# Reshaping a nanobody against a DUF2653 family protein

The target is a DUF2653 family protein from the Bacillaceae. The site on it brings together the N-terminal strand, a helical surface rich in aromatic residues, and the C-terminal tail. The binder is a nanobody of 117 residues. All structures and binding effects described here are computed predictions, and none has been measured.

Target sequence: MILLLNEQEIIDGVCVFVANKYDVEPQDVNLQELSYNKSVGFTANATFRGHYNADTLDTEDISEGIVLFLEEFHSFNPDVMTVELKFHKNIFSAEVRVNEDKKTIIL

Starting nanobody: EVQLVESGGGLVQTGGSLRLSCTASGSLFDLYYMGWYRQVPGTQYELVAGILEYGILAYEDSVKGRFTISRDNAKNTLYLQMNSLKPEDTGMYYCAGRDDKDELDSWGQGTQVTVSS

Computed backbone of the complex, before any changes:
Amino acid sequence: MILLLNEQEIIDGVCVFVANKYDVEPQDVNLQELSYNKSVGFTANATFRGHYNADTLDTEDISEGIVLFLEEFHSFNPDVMTVELKFHKNIFSAEVRVNEDKKTIIL
Amino acid sequence: EVQLVESGGGLVQTGGSLRLSCTASGSLFDLYYMGWYRQVPGTQYELVAGILEYGILAYEDSVKGRFTISRDNAKNTLYLQMNSLKPEDTGMYYCAGRDDKDELDSWGQGTQVTVSS
Repeated sequence: MILLLNEQEIIDGVCVFVANKYDVEPQDVNLQELSYNKSVGFTANATFRGHYNADTLDTEDISEGIVLFLEEFHSFNPDVMTVELKFHKNIFSAEVRVNEDKKTIIL
Repeated sequence: EVQLVESGGGLVQTGGSLRLSCTASGSLFDLYYMGWYRQVPGTQYELVAGILEYGILAYEDSVKGRFTISRDNAKNTLYLQMNSLKPEDTGMYYCAGRDDKDELDSWGQGTQVTVSS
């Protein structure tokens, strides 16, 4: 199964990652920037309540955050997910492959 | 109780297109995790395409890029646009969703899609 995520779901994933890392709520996290550069890949800068220094996330951090978001809000098994981040025509998106037996996937 | 009625199935040649429609007797807003499922007789149902919470779209691997799920809230209708149809897409197609109030699944009666060589 393939999930199509837009930029907002990527942002939600970043917020979940930072919240988990610093033991705060996702609603306390503010995304400052989501960026793509060919040499470094995908990066995100985020801040959270009580801290003024930005936290910088790399591609692996963003991908982990997306997995945590999908697990928490959609009850997907995090161990069977593969995330591909995309940047095309100035649009951020993600494709998430869920490697489960399709006979068991009922919503 | 929400009732779902599918339409738009039929016989089509390989490479053809069909648009399936699913009309709800109640508001589609009373259902979440809406989707299209298909079954070949003697098999389990498989998810073809779904609309999850937060607008996340789900597609079965073999239909991604060929099929498009959408909904029209004004017409209270869920759609499946099926392009570049293949014989392996043949089956009974069902619209389904979960009722938020009762946590019960609502299923249509199905519409047959047959793709010939």

Residues are numbered sequentially along each chain, without an antibody numbering scheme. In the starting model, the nanobody's CDR2 runs alongside the target's first strand and reaches across to target Phe73 and His74. Nanobody Tyr33, Tyr37, Leu47 and Leu52 gather around Leu107, the target's last residue.

Each mutant carries two replacements in the nanobody and is compared with the current lead, which at first is the starting design.

## 1. Tyr54 and Arg98

Engineered into the current lead, tyrosine 54 to tryptophan and arginine 98 to lysine are predicted to preserve binding. In CDR2, Tyr54 rests against target Phe69, Phe73 and His74, whereas the larger tryptophan keeps only His74. In CDR3, Lys98 settles against target Leu107, which arginine merely grazed. The changes may offset each other, or both may matter little. The lead is unchanged.

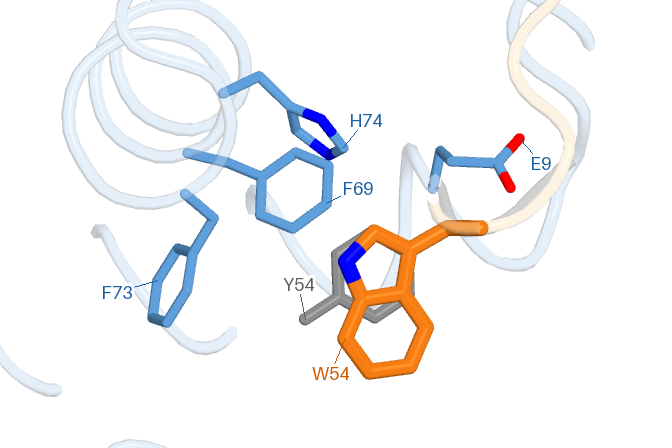
Tyrosine 54 to tryptophan near target Phe69, Phe73 and His74, with the old side chain gray, the new one orange and target residues blue. Here and below, any dashes link polar atoms that lie close in one sampled model; only those that persist from model to model count as bonds in the text.

## 2. Leu52 and Leu57

The complex bearing leucine 52 to histidine and leucine 57 to tyrosine is likely far looser than with the current lead. Leu52 normally touches target Phe76 and Leu107, and Leu57 forms a backbone hydrogen bond with target Leu4. The mutant cannot be placed reliably on the target. A polar ring may sit poorly among those hydrophobic neighbours, though either replacement could be responsible. Both are dropped.

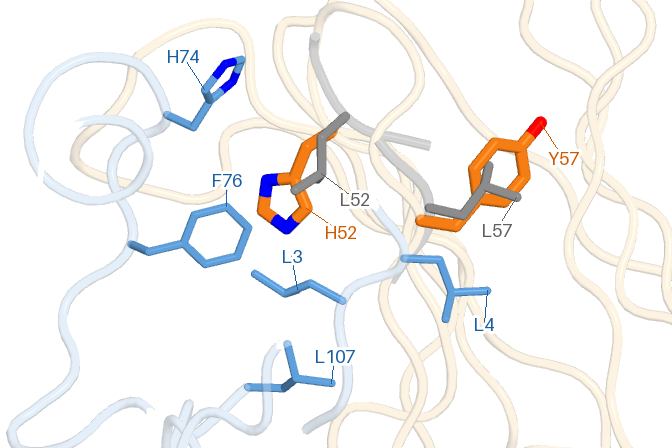
Leucine 52 to histidine and leucine 57 to tyrosine, with target Leu4, Phe76 and Leu107.

## 3. Tyr59 and Arg98

The mutant with tyrosine 59 to tryptophan and arginine 98 to serine, set against the current lead, is a weaker binder in the prediction. Trp59 keeps both the backbone hydrogen bond to target Ile2 and the contact with target Leu4. Ser98 gives up a marginal touch on target Leu107, while nanobody Leu47 gains target Met1. These small shifts do not explain the decline, and the lead stands.

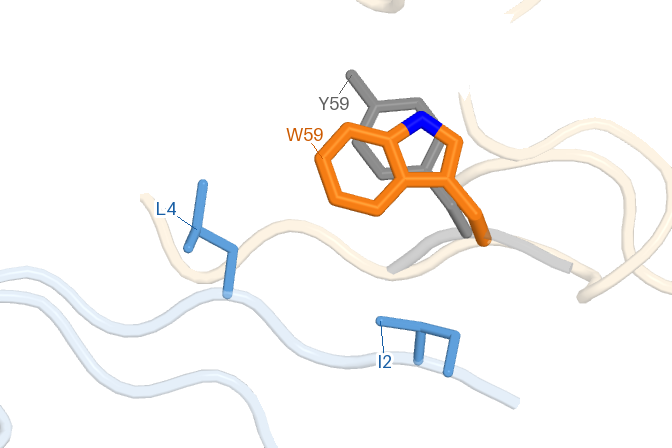
Tyrosine 59 to tryptophan beside target Ile2 and Leu4.

## 4. Leu57 and Tyr59

Introducing leucine 57 to isoleucine and tyrosine 59 to alanine lowers the predicted affinity. Both backbone hydrogen bonds to the target strand survive, as they need no side chain. Alanine, however, is too short to reach target Leu4 as tyrosine did. Ile57 picks up contact with Leu4, but perhaps not enough to compensate. Neither replacement is kept.

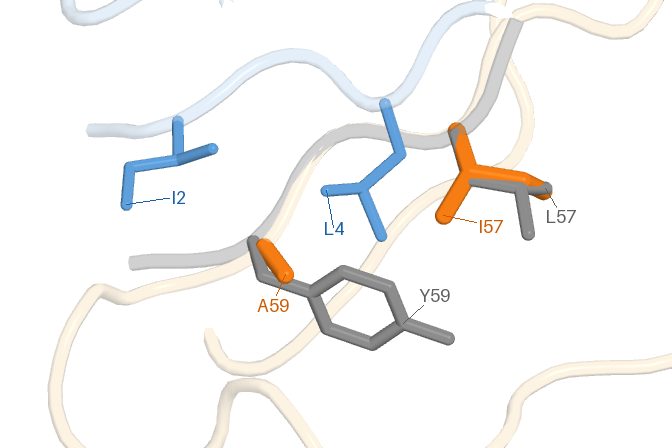
Leucine 57 to isoleucine and tyrosine 59 to alanine along target Ile2 and Leu4.

## 5. Tyr33 and Arg98

Changing tyrosine 33 to asparagine and arginine 98 to alanine leaves the nanobody a stronger predicted binder. In CDR1, Asn33 still meets target Leu107, while Ala98 loses arginine's faint contact with it. Removing two bulky side chains may give the target's tail more room, although the contacts show no clear gain and neither replacement can be credited alone. This mutant becomes the current lead.

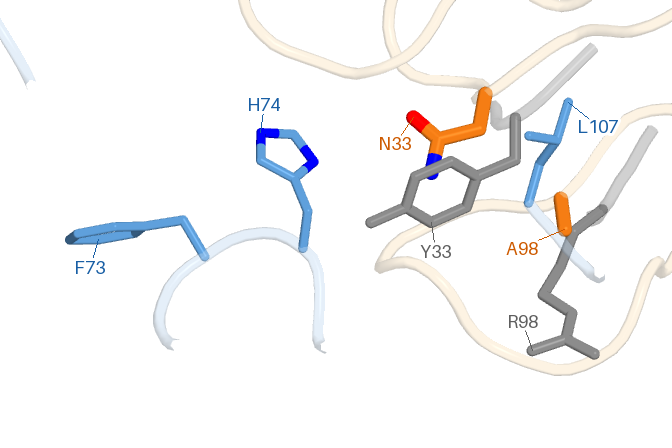
Tyrosine 33 to asparagine and arginine 98 to alanine, with target Phe73, His74 and Leu107.

## 6. Glu53 and Ala58

Built into the new lead, glutamate 53 to aspartate and alanine 58 to valine are expected to maintain binding. Glu53 only brushes target Phe73 and His74, and the shorter aspartate brushes just His74. Valine keeps alanine's contact with target Met1 and also reaches target Leu3. The added hydrophobic contact brings no evident net benefit, so the lead stays as it is.

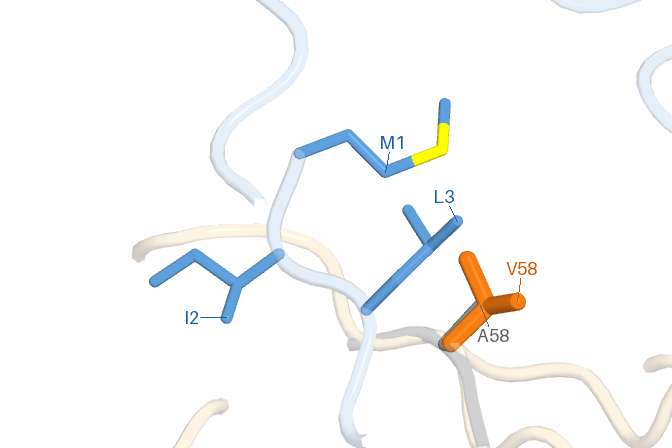
Alanine 58 to valine beside target Met1, Ile2 and Leu3.

## 7. Asn33 and Ile56

With asparagine 33 to valine and isoleucine 56 to histidine, the complex is likely much looser than with the current lead. In the lead, Asn33 touches target Leu107, and Ile56 lies between strand and helices, against target Leu5, Glu9 and His74. No trustworthy arrangement emerges for the mutant. A flat, polar ring may fit badly where isoleucine sat, but the valine could also contribute. Both are discarded.

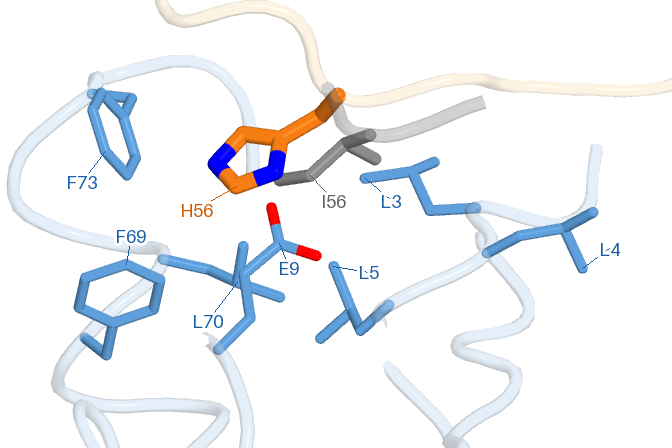
Isoleucine 56 to histidine among target Leu5, Glu9, Phe69 and Leu70.

## 8. Gly55 and Ile56

The mutant carrying glycine 55 to histidine and isoleucine 56 to tyrosine is predicted to be a much weaker binder than the current lead. His55, like glycine, only skims target Glu9. Tyr56 keeps Glu9 and reaches target Phe69, but loses target Leu5 and His74. Farther away, nanobody Leu47 and Leu52 release target Leu107, with Leu52 moving to target Ile106. The added bulk seems to shift the wider interface, and the lead is retained.

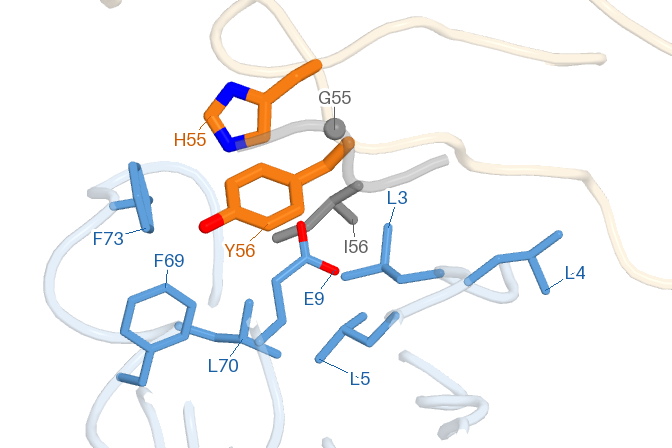
Isoleucine 56 to tyrosine and glycine 55 to histidine near target Leu5, Glu9 and Phe69.

## 9. Tyr54 and Ile56

Introducing tyrosine 54 to leucine and isoleucine 56 to arginine sharply decreases the computed affinity. In this lead Tyr54 makes only glancing contact with target Glu9 and His74, while Ile56 sits firmly against both and against target Leu5. The mutant's position on the target is uncertain. Arginine could in principle pair with Glu9, but its long, charged side chain probably suits this partly hydrophobic spot poorly. The pair is set aside.

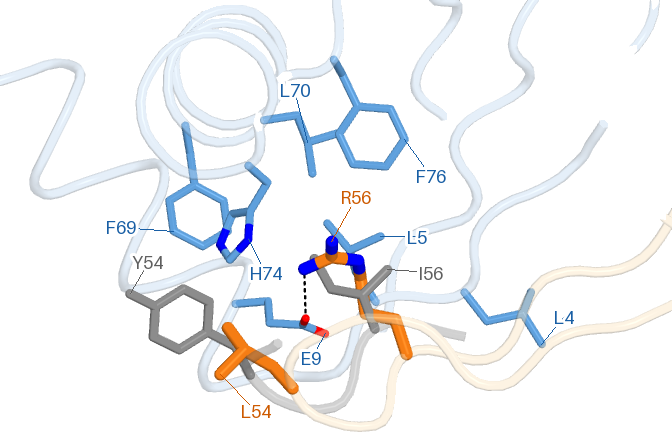
Isoleucine 56 to arginine and tyrosine 54 to leucine, with target Leu5, Glu9 and His74.

## 10. Ile56 and Tyr59

Replacing isoleucine 56 with leucine and tyrosine 59 with lysine leaves the nanobody a weaker binder in the model. Leu56 keeps target Leu5 and His74 but trades target Glu9 for Leu3. Lys59 preserves the backbone bond to target Ile2 and the contact with target Leu4. The altered branching at 56 or the new charge beside a hydrophobic strand could account for the loss. The lead is unchanged.

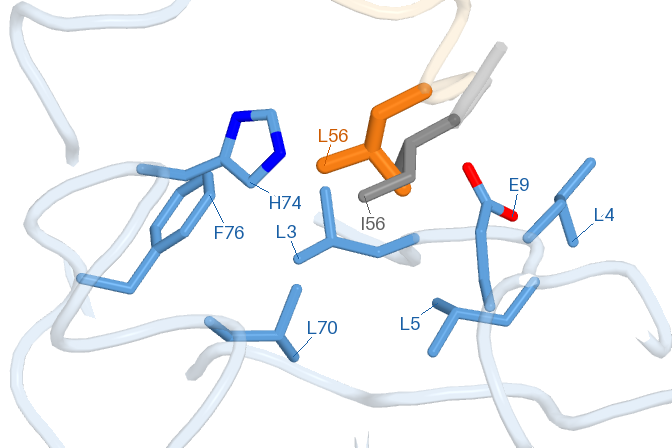
Isoleucine 56 to leucine among target Leu3, Leu5, Glu9 and His74.

## 11. Glu53 and Gly55

Engineered into the current lead, glutamate 53 to phenylalanine and glycine 55 to arginine are predicted to leave binding about the same. Phe53 lies against target His74, and Arg55 forms salt bridges with target Glu9 and Asp12. Meanwhile, nanobody Ile56 loses target Leu5 and His74. That loss may cancel the gains, and exposed salt bridges often add little because water competes for the charges. Neither replacement is carried forward.

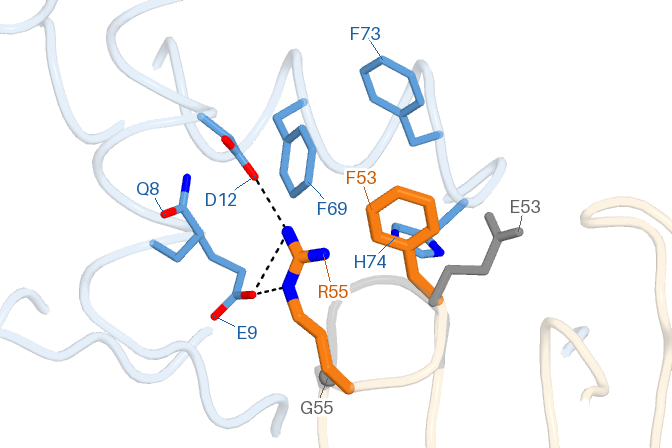
Glycine 55 to arginine and glutamate 53 to phenylalanine, with target Glu9, Asp12 and His74.

## 12. Leu57 and Asp102

The complex formed with leucine 57 to valine and aspartate 102 to phenylalanine is likely looser than with the current lead. Val57 keeps the backbone bond to target Leu4. In CDR3, Phe102 exchanges a faint contact with target Ile106 for equally faint ones with target Ser75 and Leu107, so its ring probably stays exposed. Nanobody Ile56 also slips off target Leu5. The cause is unclear, and the lead stands.

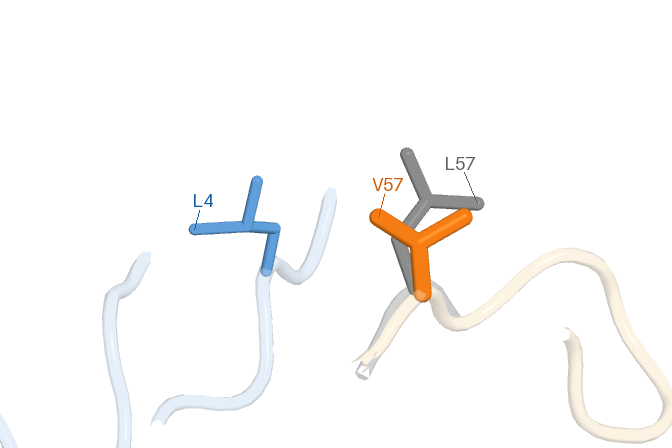
Leucine 57 to valine next to target Leu4.

## 13. Tyr59 and Asp102

The mutant with tyrosine 59 to isoleucine and aspartate 102 to methionine, set against the current lead, is an equivalent binder by prediction. Ile59 keeps the backbone bond and lies against both target Ile2 and Leu4, suggesting that an aliphatic side chain can stand in for the ring. Met102 only grazes target Leu107. Nanobody Ile56 again loses target Leu5, so that loss need not be costly by itself. The lead remains in place.

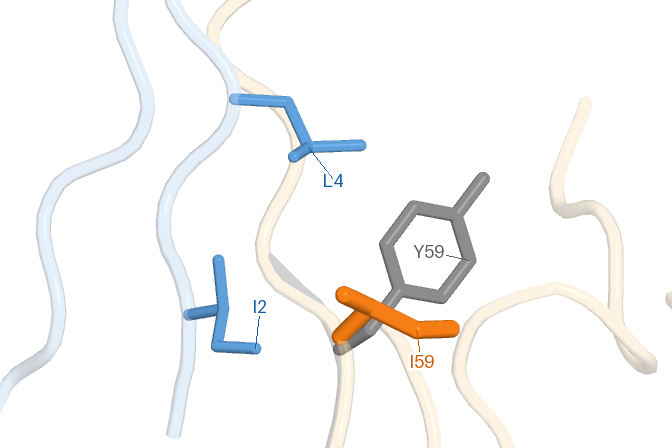
Tyrosine 59 to isoleucine against target Ile2 and Leu4.

## 14. Ile56 and Lys101

Introducing isoleucine 56 to methionine and lysine 101 to valine reduces the predicted affinity. Met56 keeps target Leu5 and His74 and extends to target Leu3 and Leu70, but leaves Glu9. In CDR3, Val101 is as peripheral as the lysine was. Broader contact is no guarantee of improvement: flexible methionine may cost more to hold in place than isoleucine, though the valine's share is unknown. Both are dropped.

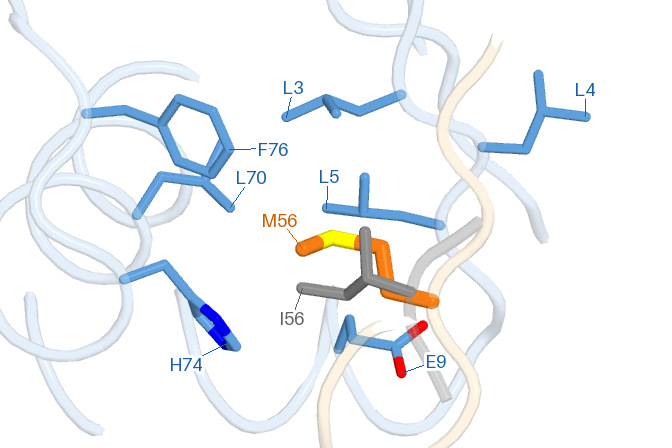
Isoleucine 56 to methionine among target Leu3, Leu5, Leu70 and His74.

## 15. Gly50 and Glu53

Changing glycine 50 to leucine and glutamate 53 to asparagine leaves the nanobody a weaker predicted binder. Asn53 has no lasting contact with the target. Leu50 presses against target Leu107, as nanobody Ala98 now does, but nanobody Leu47 and Leu52 lose their hold on it. The new side chain appears to fill space that glycine left for the target's tail. The lead is kept.

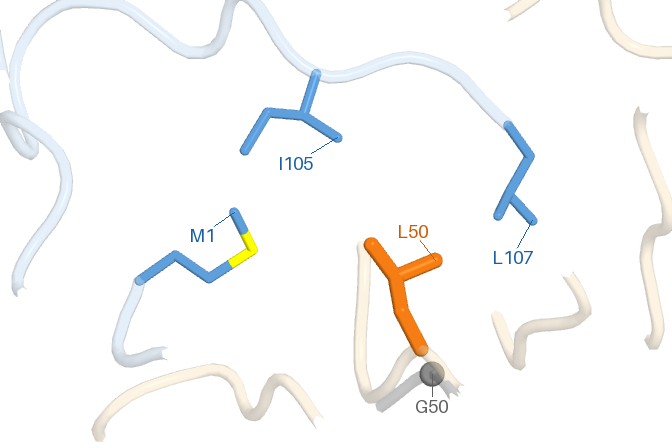
Glycine 50 to leucine near target Met1, Ile105 and Leu107.

## 16. Glu53 and Tyr54

Engineered into the current lead, glutamate 53 to aspartate and tyrosine 54 to glycine are predicted to tighten binding greatly. The contacts hardly explain this, since Asp53 just brushes target His74 and Gly54 just brushes target Glu9. Glycine permits backbone angles that other residues resist, so it may relax the CDR2 turn. Asp53 brought no net gain in mutant 6, which hints at glycine or the combination, but glycine is never tested alone. This mutant becomes the current lead.

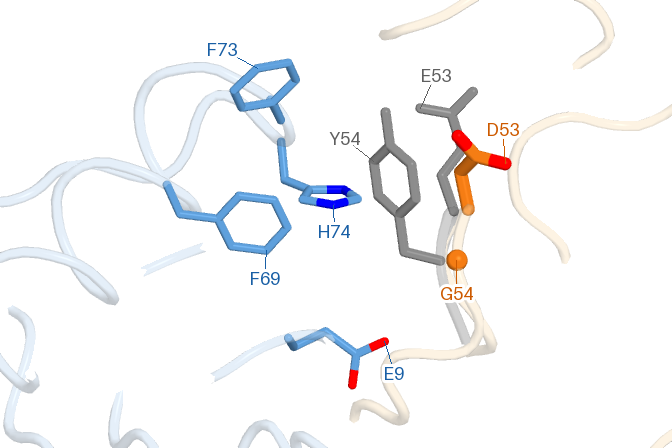
Tyrosine 54 to glycine and glutamate 53 to aspartate, with target Glu9, Phe73 and His74.

## 17. Leu52 and Gly55

The complex bearing leucine 52 to glycine and glycine 55 to threonine is likely far looser than with the current lead. In the lead, Leu52 spans target His74, Phe76 and Leu107, while Gly55 makes no persistent contact. The mutant yields no dependable bound structure. Losing leucine probably removes hydrophobic support between the target's helical surface and tail, and threonine may also strain the turn. Neither is kept.

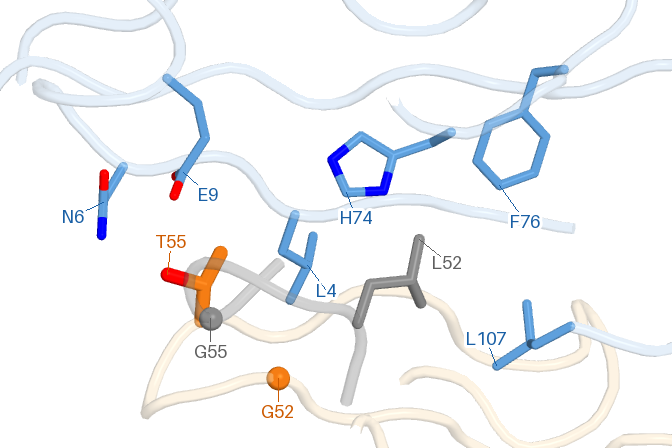
Leucine 52 to glycine and glycine 55 to threonine, laid onto the earlier design's pose, with target Glu9, His74, Phe76 and Leu107.

## 18. Gly50 and Leu57

The mutant with glycine 50 to tryptophan and leucine 57 to glutamate is a much weaker predicted binder than the current lead. Glu57 keeps the backbone bond to target Leu4 but loses leucine's side-chain contact with it. Trp50 finds no stable partner, nanobody Leu47 and Leu52 lose target Leu107, and nanobody Tyr37 loses its hydrogen bond to that residue's backbone. As in mutant 15, bulk at 50 seems to displace the tail. The lead stands.

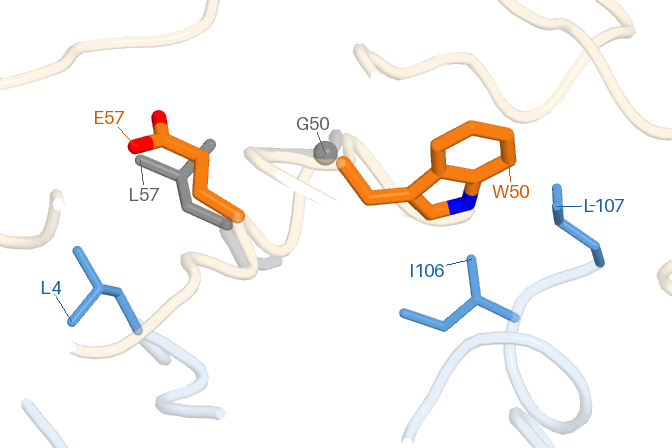
Leucine 57 to glutamate and glycine 50 to tryptophan, with target Leu4, Ile106 and Leu107.

## What the predictions favor for this target

The best design is mutant 16, which carries tyrosine 33 to asparagine, glutamate 53 to aspartate, tyrosine 54 to glycine and arginine 98 to alanine. Its interface is modelled with confidence, and it is predicted to bind far better than the start.

Final nanobody: EVQLVESGGGLVQTGGSLRLSCTASGSLFDLYNMGWYRQVPGTQYELVAGILDGGILAYEDSVKGRFTISRDNAKNTLYLQMNSLKPEDTGMYYCAGADDKDELDSWGQGTQVTVSS

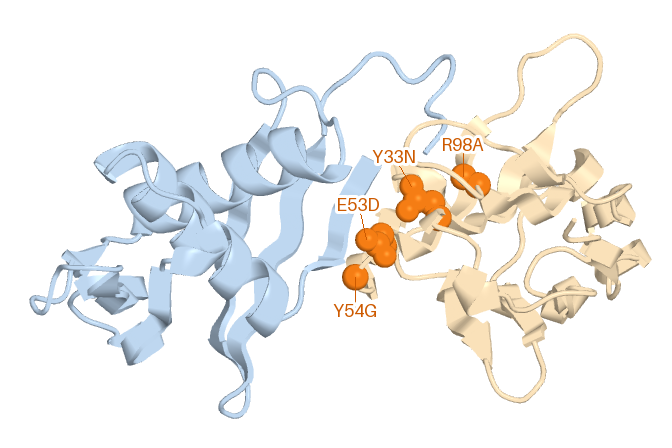
The final complex, with the target pale blue, the nanobody pale orange and the side chains that differ from the start as orange spheres.

Along the target's first strand, the predictions favor backbone pairing from nanobody positions 57 and 59, with hydrophobic side chains over target Leu4: leucine at 57, and tyrosine or perhaps isoleucine at 59. Nanobody Asp61 hydrogen-bonds to the backbone of target Met1, and nanobody Lys64 pairs with target Glu95, though neither is varied here. At 56, compact, branched isoleucine is preferred against target Leu5, Glu9 and His74, and every mutant replacing it fares worse.

Target Leu107 appears to need an uncrowded hydrophobic cradle, formed by nanobody Leu47 and Leu52, with Tyr37 supplying a hydrogen bond and Gly50 leaving room. Both improvements come from smaller side chains, at 33 and 98 near this cradle and at 53 and 54 in the CDR2 turn.

Because every replacement is tested in a pair, these preferences remain inferences. They argue against bulk at 50, a polar or absent side chain at 52, rings or charges at 56, and adding contacts at the expense of those already holding the target's strand and tail.